# Fitting a minibinder to a FAS1-like dehydratase domain

An exposed strand edge needs backbone hydrogen-bond partners, nonpolar side chains favor being covered, and charged groups are costly to take out of water. A binder meets all three demands at this site on a FAS1-like dehydratase domain-containing protein from Alphaproteobacteria. All structures and binding effects here are computed, not measured.

Target sequence: MRTRPVSYPVEKGRIAFFCDVVGETNPIHFDEAAARKAGFATIVAPPTFPMVIDLETTNAAKRLGFTPVFDLVRCDLRYLLHGTERYEYSGHLLAGDEITITHEVLGFEDKKGGALELCHLRASLTHAERGEVVAIRRTLVHRLA

Starting 83-residue binder: MKFKELEKDVEYFEDKPISPENLIYLIVALHLALKKMKVGEDVREIIVFFKGEKEIIATVFNGEVVEVTKEEVEEVIKKFLKR

Each candidate adds binder substitutions to the running best and is compared with it.

## Helix 2 and the loop before it

Q: Would K16F with L30F make the binder better?

A: Probably, yes, by prediction, and both carry forward. Loop residue F16 keeps the backbone hydrogen bond to target H82 and now also rests against it. In helix 2, F30 retains leucine's contacts with target T48 and Y87 and reaches M51. Either ring may help by covering more surface.

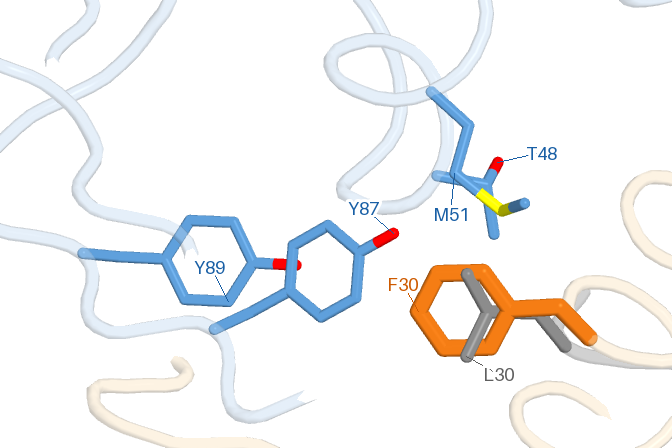
L30F with target T48, M51, Y87 and Y89, showing the old side chain in gray, the new in orange and target residues in blue. Dashes in these pictures mark polar contacts in a single prediction; a bond that most other predictions lack is treated as absent in the text.

Q: In the model, do L23S and V66A tighten or loosen the complex?

A: They tighten the modelled complex, and both are kept. Position 23 in helix 2 only grazes target L55 and H82 before and after, while position 66 in strand 3 has no lasting target contact. Binder I27 gains contact with target V52, so the benefit may be indirect.

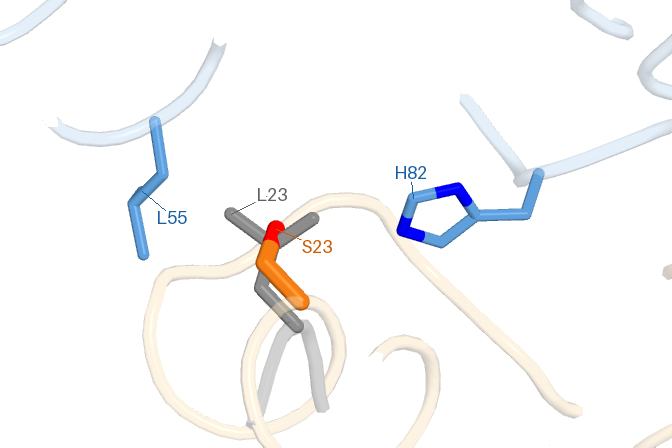
L23S beside target L55 and H82.

Q: Suppose F16Y were present. Would the binder become poorer?

A: No, it is predicted to be about as good, and F16 stays. Both rings lie against target H82 with the backbone hydrogen bond intact, suggesting that the hydroxyl adds little.

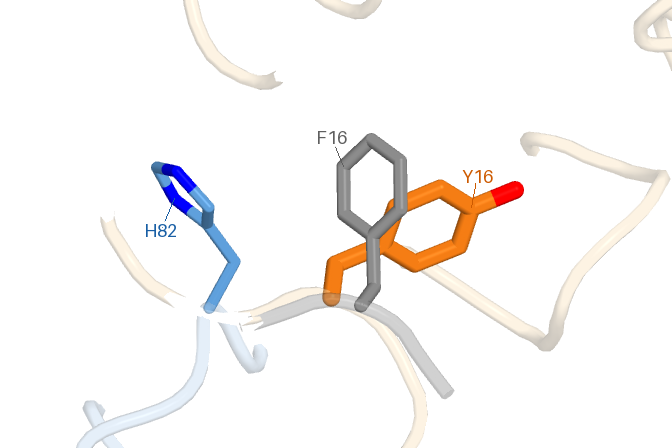
F16Y beside target H82.

## Helix 2, strand 1 and their surroundings

Q: Do F30Y and R44Q make this a better or a worse binder?

A: A worse one, by prediction. Y30 keeps the contacts with target T48, M51 and Y87 and adds a hydrogen bond to Y89. Loop residue Q44 preserves arginine's backbone bond to target Y89. Burying a hydroxyl may cost more than its bond repays, though the lost charge could also matter.

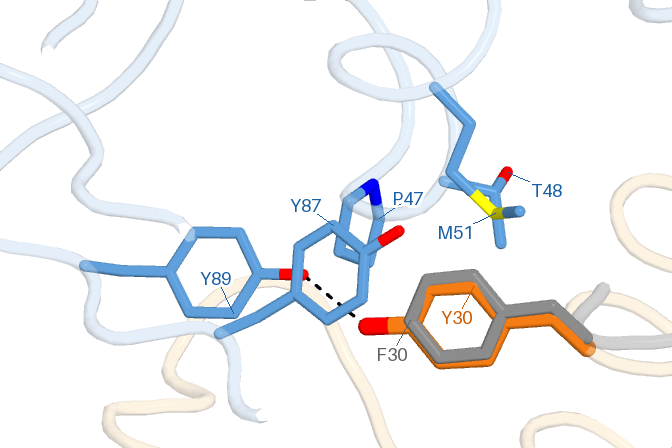
F30Y among target T48, M51, Y87 and Y89.

Q: Which label fits E14N with E45A: beneficial, detrimental or neutral?

A: Detrimental, in the model. Alanine removes the salt bridge and packing between strand 1 residue E45 and target R86, which may outweigh relief from the like charge of target E88. Loop position 14 also loses a faint contact with target R143.

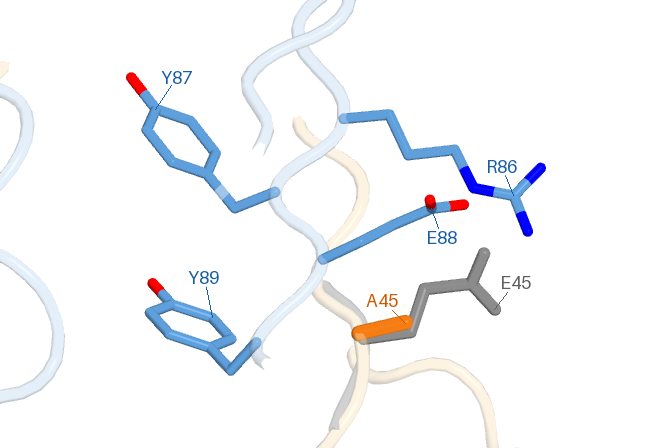
E45A near target R86, Y87, E88 and Y89.

Q: Is E11N with F16H an improvement or a regression over the running best?

A: Neither; predicted binding is on par, and the pair is dropped. In helix 1, N11 trades a salt bridge with target K112 for a hydrogen bond. H16 maintains the packing and backbone bond with target H82, which seems to accept various rings.

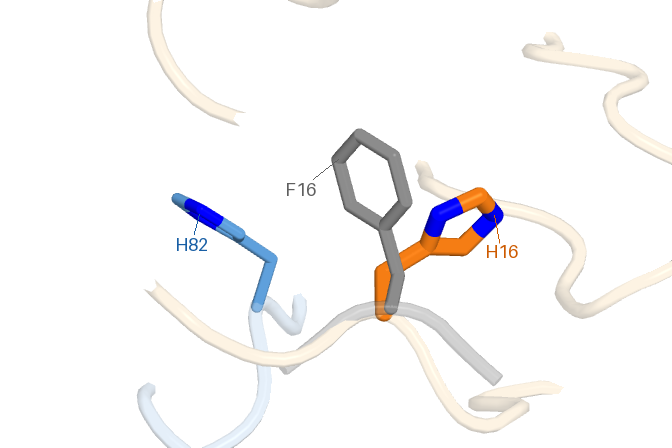
F16H beside target H82.

Q: Would H31F with V43W make the binder better?

A: Probably not; the prediction is far worse. Previously, H31 in helix 2 hydrogen-bonds to target E24 and T48, and loop residue V43 nestles against target P47 and Y89. The candidate cannot be placed reliably, so its contacts are unknown. Phenylalanine cannot make those bonds, and tryptophan may be too bulky.

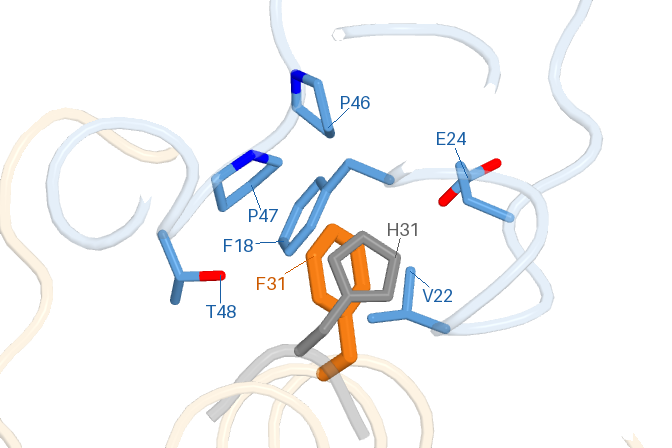
H31F with target V22, E24, P46 and T48.

Q: Do H31Q and V48I tighten or loosen the modelled complex?

A: They are predicted to loosen it. Q31 still hydrogen-bonds to target E24 and T48 but loses packing against E24 and P46, and binder K35 loses its salt bridge to target E24. In strand 1, I48 keeps valine's backbone bond to target E85 and contact with Y87. Histidine's shape may matter, though its effect is not isolated.

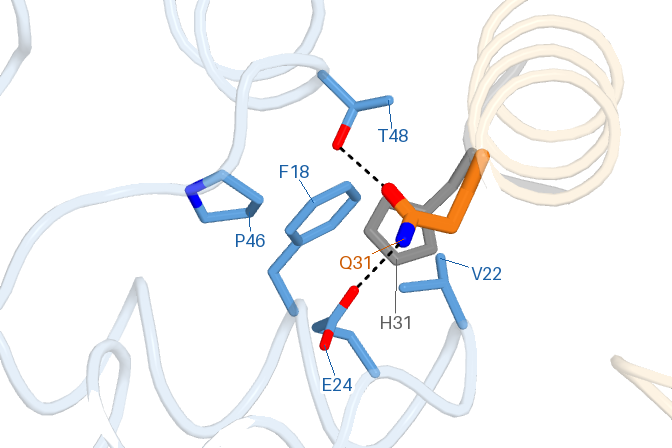
H31Q with target V22, E24, P46 and T48.

Q: Suppose N22L and I47M were present. Would binding suffer?

A: No, it is expected to stay similar, and neither is kept. Position 22 in helix 2 still only brushes target H82, while methionine in strand 1 leans on target R86 as isoleucine does.

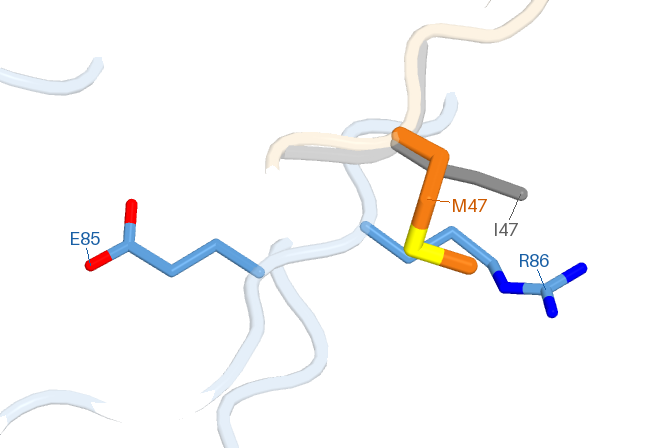
I47M beside target E85 and R86.

Q: Do V28A and F50I yield a better or a worse binder?

A: Neither; it is computed to be comparable, and the running best stands. Position 28 in helix 2 remains at the fringe of target V22. In strand 1, I50 still meets target H82, suggesting that another nonpolar side chain can replace the ring.

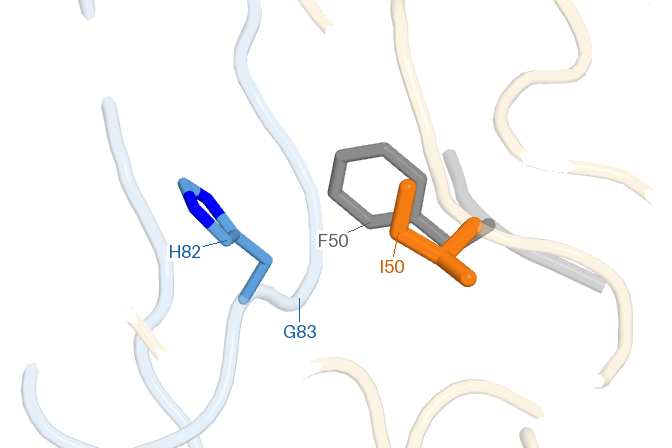
F50I beside target H82 and G83.

## The loops and helix 2

Q: Is E14I with E41G beneficial, detrimental or neutral?

A: Detrimental, by prediction. Loop residue E41 lies against target I28, F40 and P47, hydrogen-bonds to H29 and makes a backbone hydrogen bond to H92. Glycine holds none of these. Position 14 touches the target only lightly either way, so E41G is the likelier cause, though unproven.

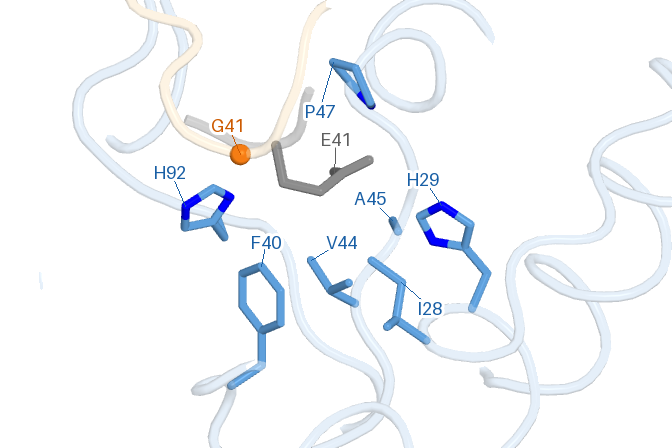
E41G with target I28, H29, F40, P47 and H92.

Q: For binding, is I27Y an improvement or a regression?

A: A predicted regression. I27 in helix 2 sits against target F18, M51 and V52. Tyrosine exchanges the V52 contact for L55 and hydrogen-bonds to the target's M51 backbone. This nonpolar patch apparently suits the smaller, branched side chain better.

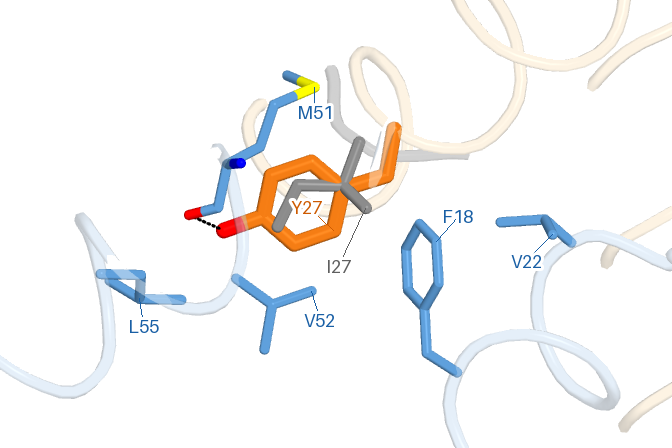
I27Y among target F18, M51, V52 and L55.

Q: Would K35D with I46V improve the binder?

A: Probably not; predicted binding looks unchanged, and neither carries forward. In helix 2, D35 replaces a salt bridge to target E24 with a nearby like charge. In strand 1, V46 keeps the backbone bond to target Y87 but loses contact with Y89. The contacts do not explain this tolerance.

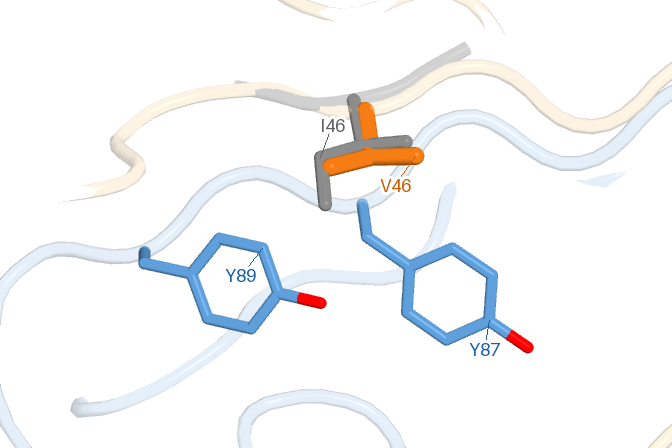
I46V beside target Y87 and Y89.

Q: Does D15G tighten or loosen the modelled complex?

A: It is predicted to tighten it and joins the running best. Loop residue D15 has no persistent target contact, whereas glycine skims target L81 and H82. Binder F13 gains a backbone hydrogen bond to target R143, and binder V10 and Y12 meet target T84 and K112, respectively. Glycine's backbone freedom may let the loop settle.

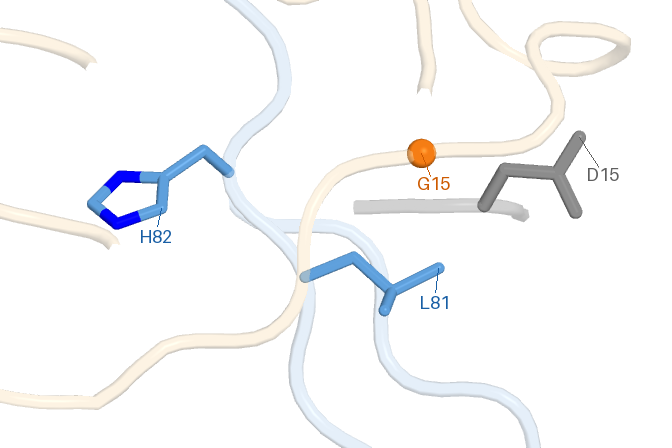
D15G near target L81 and H82.

## Strand 1 and the neighboring helices

Q: Suppose F50H and V76K were present. Would the binder become poorer?

A: Yes, poorer in the model. H50 keeps the backbone bond to target G83 but loses phenylalanine's contacts with M51 and E85. In helix 3, K76 still touches target V22, bringing charge to a nonpolar contact. Added polarity at either position could be responsible.

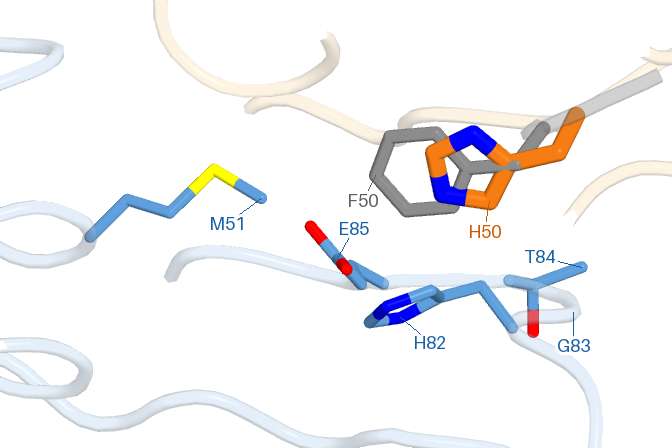
F50H with target M51, H82, G83 and E85.

Q: Do S23K and V48I make a better or a worse binder?

A: Neither; predicted binding stays comparable, so both are dropped. K23 keeps serine's contact with target L55, reaches M51 and forms salt bridges with D54 and E85. Repulsion from target R138 and the cost of shedding water may cancel these gains. I48 reproduces valine's contacts.

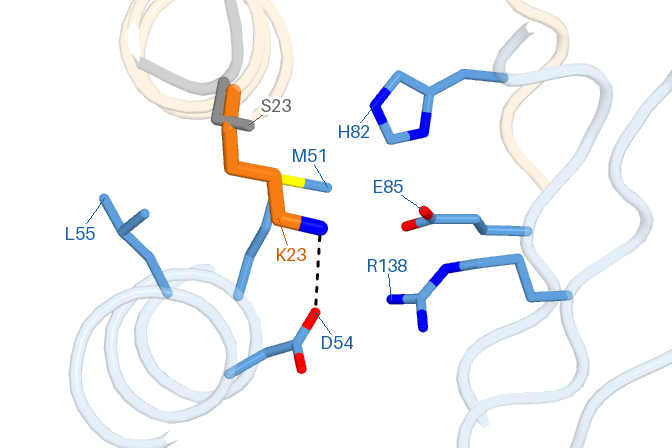
S23K among target M51, D54, L55, E85 and R138.

Q: Is I46V alone an improvement or a regression?

A: Neither; it is computed to be on par, and I46 stays. Valine again preserves the backbone bond to target Y87 and loses the Y89 contact, which therefore appears dispensable.

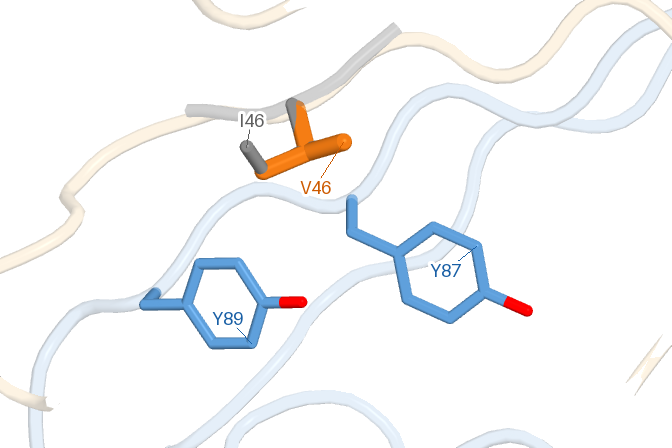
I46V with target Y87 and Y89.

## The whole interface

The overall best carries D15G, K16F, L23S, L30F and V66A. It is predicted to bind far better than the start, with a confidently modelled interface.

Final sequence: MKFKELEKDVEYFEGFPISPENSIYLIVAFHLALKKMKVGEDVREIIVFFKGEKEIIATVFNGEVAEVTKEEVEEVIKKFLKR

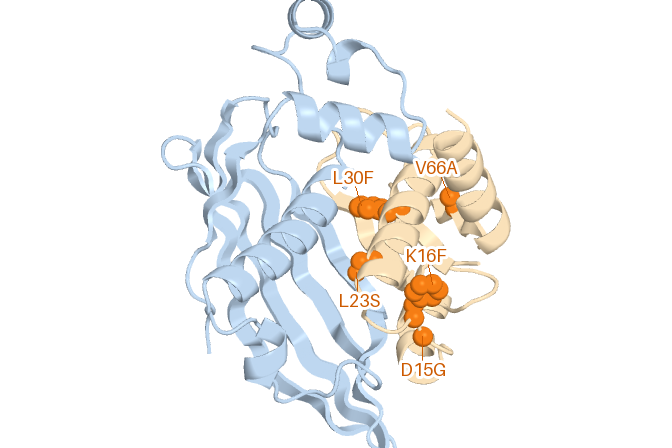
The final complex, with the target pale blue, the binder pale orange and side chains that differ from the start as orange spheres.

The predictions favor a binder that pairs its backbone along target L80 to Y89, using positions 16, 18, 44, 46, 48 and 50. They favor glycine at binder position 15 and accept several rings at 16. Beside target M51, they favor nonpolar side chains: isoleucine at 27 and, judging from paired substitutions, phenylalanine at 30 and phenylalanine or isoleucine at 50. Serine or lysine serves at 23.

Paired substitutions also support keeping binder H31 against target E24 and T48, binder E41 against target H29, and binder E45 against target R86. The predictions discourage tyrosine at 27 and, less certainly, tyrosine at 30, tryptophan at 43, histidine at 50 and lysine at 76. An extra hydrogen bond or salt bridge does not by itself ensure better predicted binding.